The binder covers a groove between a strand and a helix of its target, a PDZ domain-containing protein from Rodentolepis nana, and reaches the loops at its edges. PDZ domains commonly use this groove to hold the C-terminal tail of another protein.

Target sequence: MSRGSGNPLGSESTTPTASKQRLHRSASREDRKPSWKGWIRLVKPDPGDSFGIGLSKGLSSRGIYVSAIRPGSVADTSGLLQIYDRILKVNELSTRGRTCREVVAMIRRSSPVLDLFVHRRR

Starting design, a 91-residue minibinder: MLEGLTHAELREEFLRELARGPRPPGEDVVIDVDELFRDPGPDSRVLVTSRFRDGRIRRSQVRPFYDAVELIARYVRDPRVRRLVISVMAD

Folding the sequences together gives this model.
């Protein structure tokens, strides 16, 4: 049997948002956190290069996120992708309900040009 | 030896290896065994990252999942390991 992951708020979250620094006079701002959604394009310079993206599922959300970037890979060199980015789409295809294995297959099929729609918090 | 095993067979090997050592109850390492044996295929390329309680981080070589099962079990039962992350690698 396993318990929740290393996210201490994921198993019992009463709100999906977490405040970092609050301004005293704006309570509604406490529920906002900076986030970004956008398209990222990675292009292999050579067919033998590796995108170098490692994927994991979040336990509470079951969304797919970047959990590793191999040093020296296309993803690393580009600087465009970050650990903990949520991968929402691969080349117009949704990742909703898919396993990491399936998303890896989608990425592999996309080579040498990969478009990712990502959700980044911070 | 583990090459060619199904997810169910690999799960049984994982549980067998997990049972070989003392259990450190209440440890921080949390693994959803059902998810672990649902997502990566036996031949999926995986990277196992462990974070130790003293802050050290150790990363495995990228290897097929069937080859990583014993390592994962050993980390789960190791009281020095705080967190474990299994990444399915895309080229």
């Amino acid at each position: 049997m396993s318990r929740g992951s290393g996210n201490p708020l994921g198993s019992e979250s009463t709100t999906p948002t977490a405040s970092k620094q609050r301004l005293h006079r704006s309570a509604s701002r406490e529920d906002r956190k900076p986030s970004w959604k956008g398209w990222i394009r990675l292009v292999k310079p050579d067919p033998g290069d590796s995108f170098g993206i490692g994927l994991s599922k979040g336990l509470s959300s079951r969304g797919i996120y970047v959990s590793a970037i191999r040093p020296g890979s296309v993803a690393d060199t580009s600087g465009l992708l970050q650990i903990y980015d949520r991968i929402l789409k691969v080349n117009e295809l949704s990742t909703r309900g898919r396993t990491c294995r399936e998303v890896v297959a989608m990425i592999r099929r996309s080579s040498p040009v990969l478009d990712l729609f990502v959700h980044r918090r911070r | 030896m583990l090459e060619g095993l199904t997810h169910a067979e690999l799960r049984e090997e994982f549980l067998r290896e997990l049972a070989r050592g003392p259990r450190p109850p209440g440890e921080d390492v949390v693994i959803d065994v059902d998810e672990l044996f649902r997502d990566p295929g036996p031949d999926s390329r995986v990277l196992v990252t462990s974070r130790f309680r003293d802050g050290r981080i150790r990363r495995s070589q990228v290897r097929p999942f069937y080859d990583a099962v014993e390592l994962i079990a050993r980390y789960v039962r190791d009281p020095r390991v705080r967190r474990l992350v299994i990444s399915v690698m895309a080229d």

All structures and binding changes here are a model's predictions, not laboratory measurements.

The binder's third strand lies along the groove. Its I86, V88 and A90 make backbone hydrogen bonds to target S56, L55 and the G52/I53 pair, respectively. Facing the target's helix, binder V88 rests against C100 and V104, and binder A90 against V104 and I107. Binder S87 and M89 lie over target G54, with S87 hydrogen bonding to target S67 and M89 reaching target R70. From the binder's second helix, D39 meets target T99, C100 and R101.

Each candidate is made from the running best, initially the starting design, and compared with it.

## Candidate 1: I31F

I31F, in a binder loop, is predicted to bind far more weakly. Isoleucine has no stable target contact, and the larger phenylalanine only grazes target K57 and L59. The binder shifts, however: its D39 loses its hold on target T99 and C100, while its E35 takes up contacts with target C100 and R101. Accommodating the ring may displace a more useful arrangement nearby.

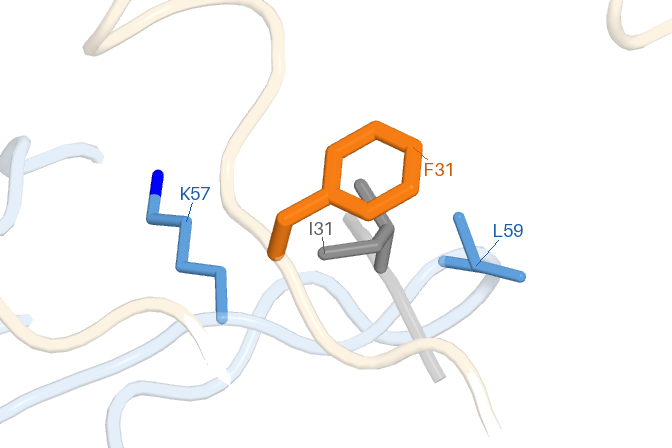
I31F with target K57 and L59, the old binder overlaid on the new pose; the old side chain is gray, the new one orange and target residues blue. In every panel, a dashed line is a polar contact in that particular model; only those that persist from model to model count as bonds in the text.

## Candidate 2: S87T and D91Y

Together, S87T and D91Y make the design far less likely to bind, by the model. Threonine adds a methyl group to the strand residue that bonds to target S67. Tyrosine puts a ring at the binder's C-terminus, where aspartate brushes target K44, S50, F51 and G52. The model cannot place this binder reliably, and the pair alone does not show which mutation is responsible.

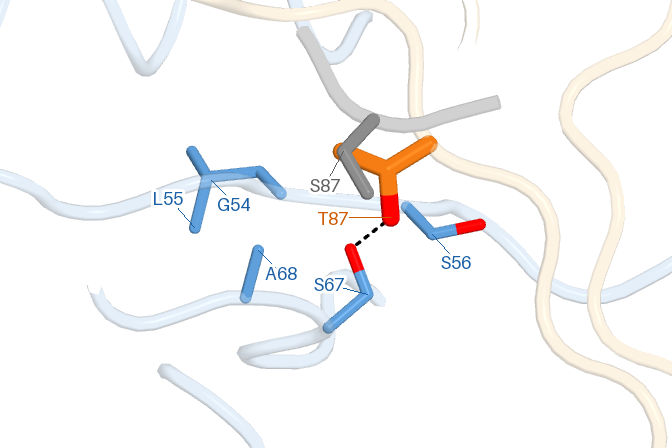
S87T with target G54, L55, S56, S67 and A68.

## Candidate 3: R38K

R38K leaves predicted binding about the same. At this position in the binder's second helix, arginine and lysine both make only glancing contact with target R101. Both are long and positively charged, which may make them interchangeable here. The running best keeps R38.

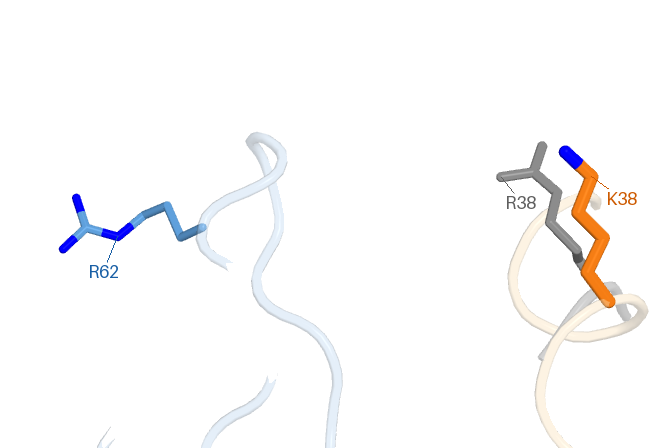
R38K with target R62.

## Candidate 4: D91Y

On its own, D91Y is predicted to bind much more weakly. The terminal aspartate's light contacts around target S50 and F51 give way to an uncertain placement of the whole binder, perhaps because the ring is too bulky for this loop. D91Y is therefore enough to account for candidate 2, while the effect of S87T remains unknown.

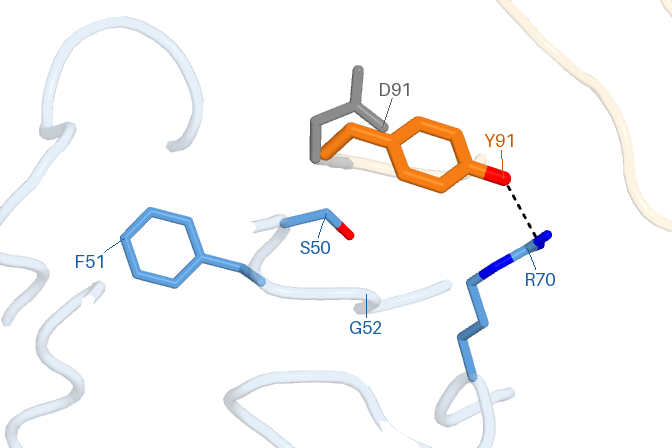
D91Y with target S50, F51, G52 and R70.

## Candidate 5: A90L

With A90L, the model finds binding far less likely. Alanine sets a single methyl group against target V104 and I107 while its backbone pairs with target G52 and I53. Leucine yields no dependable bound arrangement. Many PDZ grooves welcome leucine, but here it may push the binder's strand away from its backbone partners.

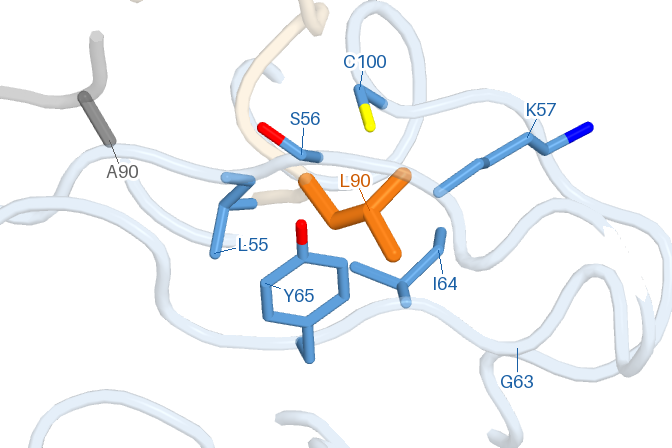
A90L overlaid on the earlier pose, with target residues including L55, Y65 and C100.

## Candidate 6: A90Q

A90Q is also predicted to bind far more weakly. Alanine's contacts in the groove have no reliable counterpart with glutamine, since the binder's position becomes uncertain. The side chain is longer, and its amide would probably find few hydrogen-bond partners beside the target's hydrophobic V104 and I107.

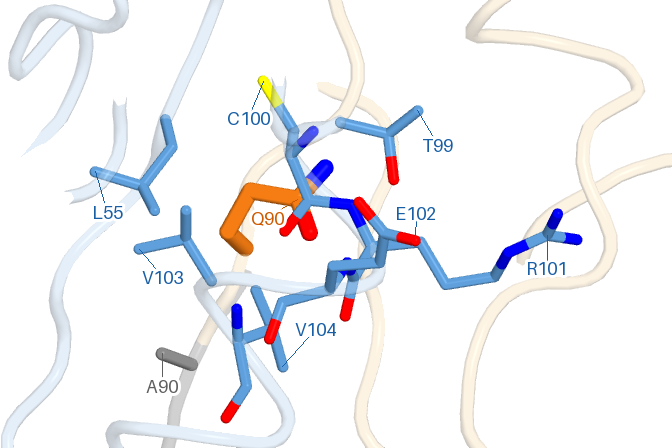
A90Q overlaid on the earlier pose, with target L55 and T99 through V104.

## Candidate 7: D32N

The D32N candidate is about as likely to bind as the running best, by the model. Neutralizing this binder loop residue removes a faint contact with target L59, and the binder shifts. Neither the charge nor that contact appears important, and the mutation is not kept.

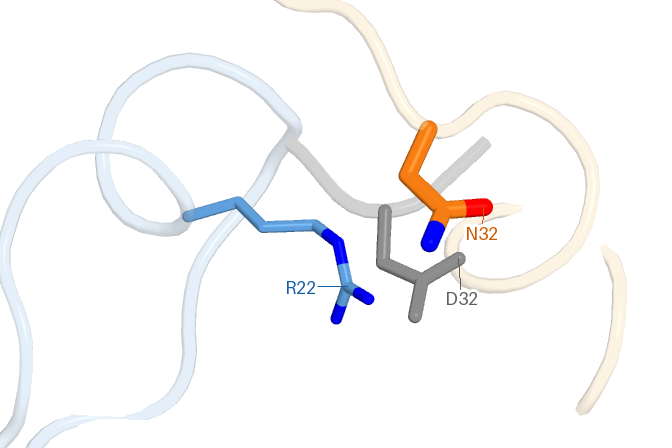
D32N with target R22, the old binder overlaid on the new pose.

## Candidate 8: I86V

Predicted binding is essentially unchanged by I86V. This strand position bonds to target S56 through its backbone, and valine preserves the bond. Both side chains are beta-branched and suit a strand, so isoleucine's extra carbon seems dispensable. I86 stays.

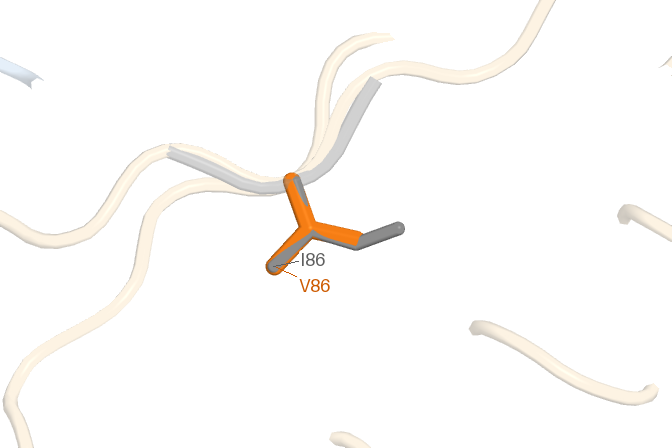
I86V, with no target residue near enough to draw.

## Candidate 9: R83V

R83V makes binding much less likely, by the model. The arginine sits earlier in the binder's third strand with no lasting target contact, yet with valine the model cannot settle on a complex. The contacts do not explain this; R83 might support the binder's own fold.

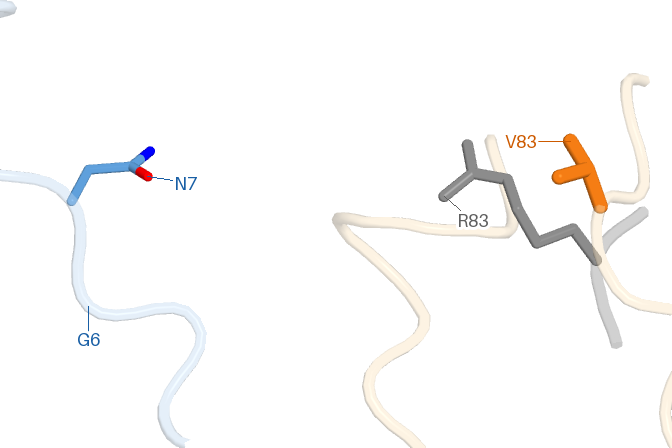
R83V with target G6 and N7.

## Candidate 10: A90I

The prediction for A90I is far weaker binding. Isoleucine offers more hydrophobic surface than alanine to target V104 and I107, but no trustworthy pose results. Since isoleucine generally favors strands, its bulk is a likelier problem than its backbone preference.

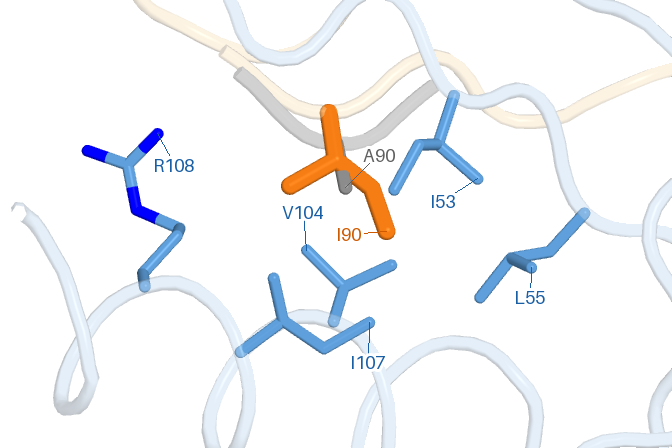
A90I with target I53, L55, V104, I107 and R108.

## Candidate 11: A90M

A90M leaves the design far less likely to bind, by the model. Flexible methionine can often adapt to spaces that branched residues cannot, yet alanine's defined seat against target V104 and I107 again gives way to an uncertain complex. Four larger replacements with the same outcome suggest that this pose leaves little room.

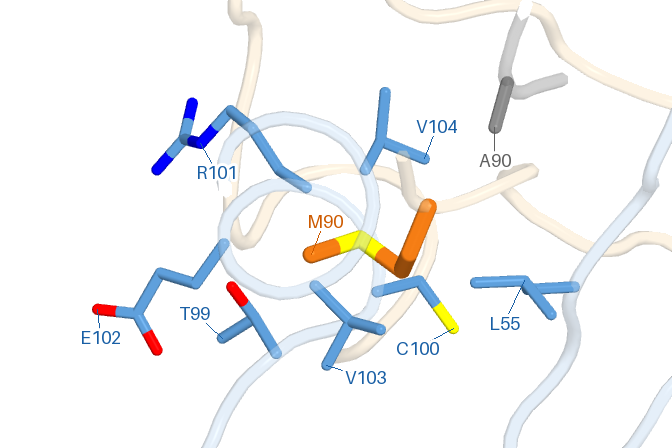
A90M overlaid on the earlier pose, with target L55 and T99 through V104.

## Candidate 12: D91S

D91S is predicted to bind much more weakly. Aspartate lightly meets the target loop around S50, whereas the serine variant cannot be positioned with confidence. Excess bulk cannot explain both this and D91Y, so the terminus may need a polar group of a particular reach and shape.

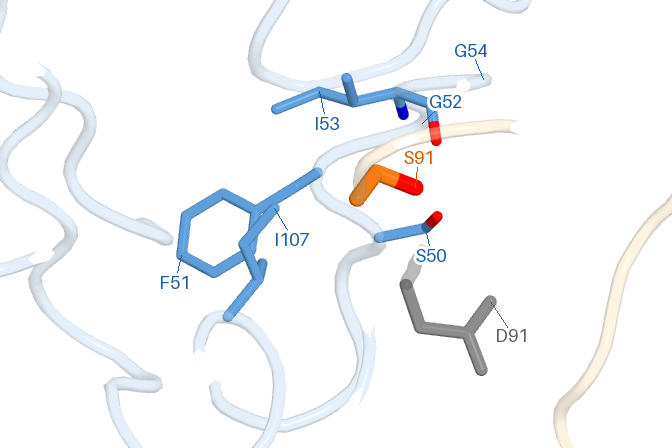
D91S overlaid on the earlier pose, with target S50 through G54 and I107.

## Candidate 13: H7N

H7N is predicted to bind more tightly and becomes the running best. Histidine, in the binder's first helix, only skims target R101, and the smaller asparagine has no persistent target contact. Removing an awkward encounter might help, but the contacts give no clear reason for the gain.

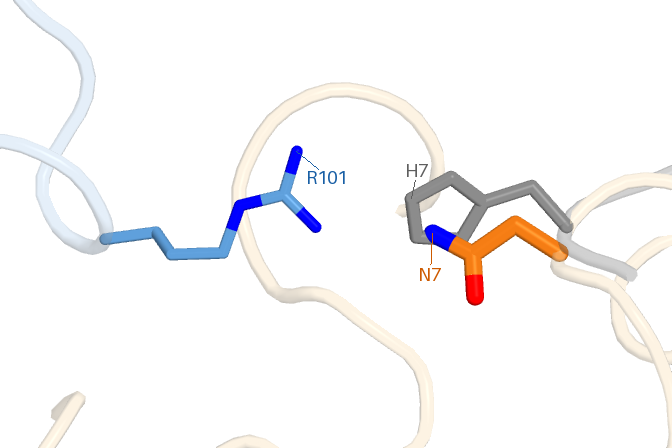
H7N with target R101.

## Candidate 14: R38N

Adding R38N to the H7N design makes it far less likely to bind, by the model. The slight contact with target R101 disappears, as does a salt bridge that binder E35 makes with target K57 in the running best. Since lysine is tolerated, a long, positive side chain may help position this part of the binder.

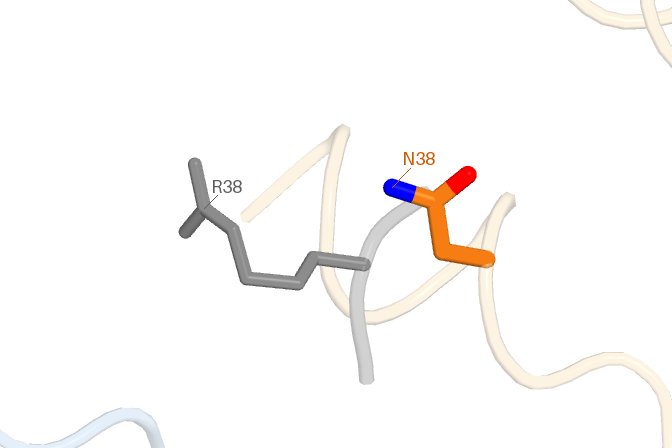
R38N, the old binder overlaid on the new pose, with no target residue near enough to draw.

## Candidate 15: D39Y and G41S

The combination of D39Y and G41S is predicted to bind far more weakly. Tyrosine still lies against target T99 but loses aspartate's packing on C100 and its hydrogen bonds to the target backbone at C100 and R101. In the adjoining binder loop, serine meets target R101 more fully than glycine does, while binder E35 loses its salt bridge to target K57. The missing hydrogen bonds are a plausible cause, though neither mutation is tested alone.

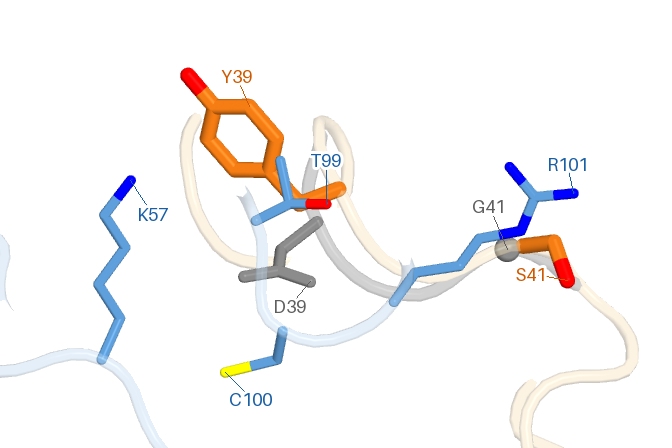
D39Y and G41S with target K57, T99, C100 and R101.

## Candidate 16: V30M

V30M makes no appreciable difference to predicted binding. Neither valine nor methionine consistently reaches the target from this binder loop, so the added length appears to have nothing to act on. The running best retains V30.

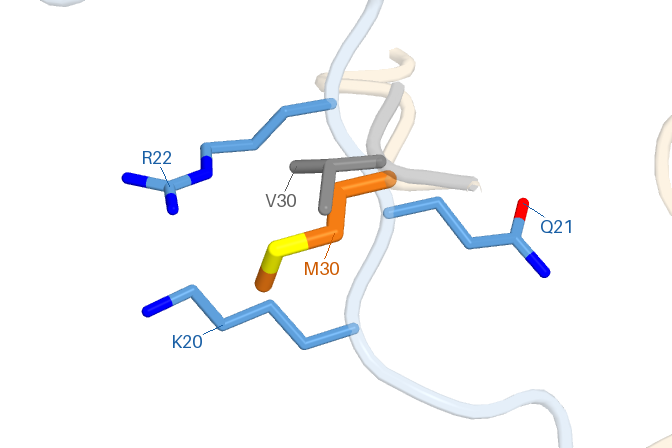
V30M with target K20, Q21 and R22, the old binder overlaid on the new pose.

## Candidate 17: D39N

With D39N, the design is more likely to bind, by the model, and the mutation joins H7N in the running best. Asparagine keeps aspartate's packing against target T99 and C100 and its hydrogen bond to the C100 backbone. It adds contact with target K57, and its bond to target R101 now runs from backbone to backbone. Binder R38 also settles against target T99. A neutral side chain of nearly the same shape seems to seat the second helix more closely.

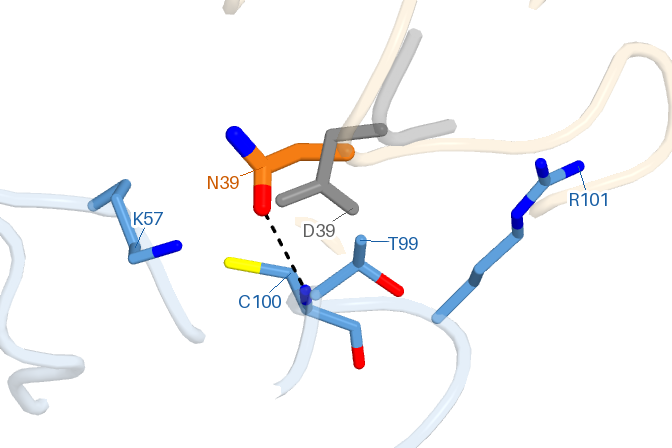
D39N with target K57, T99, C100 and R101.

## Candidate 18: P40A and D91N

The candidate carrying P40A and D91N is predicted to bind more tightly, and both mutations are carried forward. In the binder loop, alanine grazes target R101 just as proline does.

By this stage, binder D91 is well engaged: its backbone bonds to target K44 and F51, and its side chain bonds to target S50 and forms a salt bridge with target R70. Asparagine keeps the hydrogen bonds and gives up the salt bridge, suggesting that shape matters more here than side-chain charge. Replacing proline may also relax the loop, but the gain cannot be assigned to either mutation.

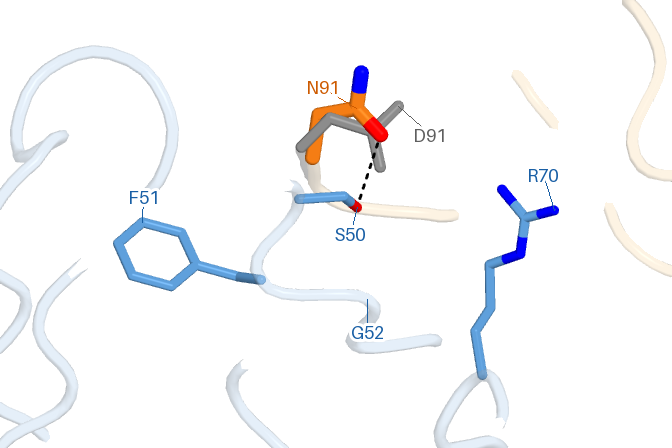
D91N with target S50, F51, G52 and R70.

## Candidate 19: V88S

V88S makes the design much less likely to bind, by the model, and is dropped. Valine pairs with the backbone of target L55 and nestles against target C100 and V104; with serine, no reliable complex emerges. The small polar side chain probably sacrifices both hydrophobic packing and valine's preference for a strand.

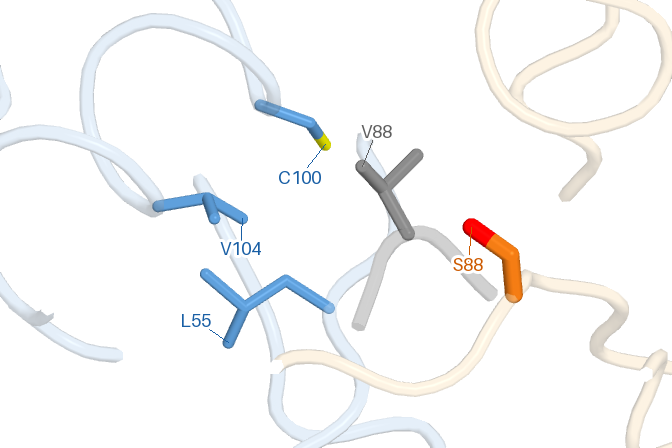
V88S with target L55, C100 and V104.

## The resulting design

The overall best is candidate 18, which carries H7N, D39N, P40A and D91N. It is predicted to bind far more tightly than the starting design, and the model is confident in its interface.

Final sequence: MLEGLTNAELREEFLRELARGPRPPGEDVVIDVDELFRNAGPDSRVLVTSRFRDGRIRRSQVRPFYDAVELIARYVRDPRVRRLVISVMAN

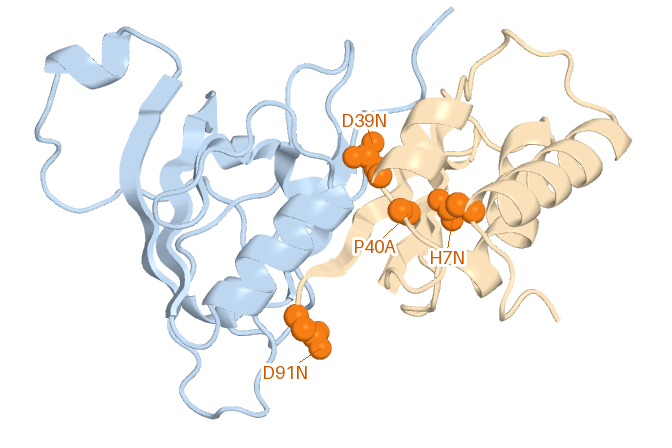
The final complex, with the target pale blue, the binder pale orange and side chains that differ from the start as orange spheres.

## What this target wants from a binder

The predictions favor a strand, binder positions 86 to 90, whose backbone bonds along the target's G52 to S56. They favor hydrophobic valine over serine at binder position 88, facing target C100 and V104, and small alanine at 90, facing target V104 and I107. Binder position 86 accepts isoleucine or valine. Binder S87 and M89 also contact the target, but their preferences are not isolated.

On either side of this strand, the model prefers compact polar residues: asparagine at binder position 39, bonding to the start of the target's helix, and asparagine or aspartate at 91, beside target S50 and F51. It also favors asparagine over histidine at binder position 7 and a long, positive side chain at 38. Alanine at 40 is supported only together with N91.

The predictions argue against enlarging binder A90, placing tyrosine or serine at the terminus, and disturbing the hydrogen bonds at position 39. They also discourage I31F and R83V, which show that a binder residue with no stable target contact is not necessarily free to change.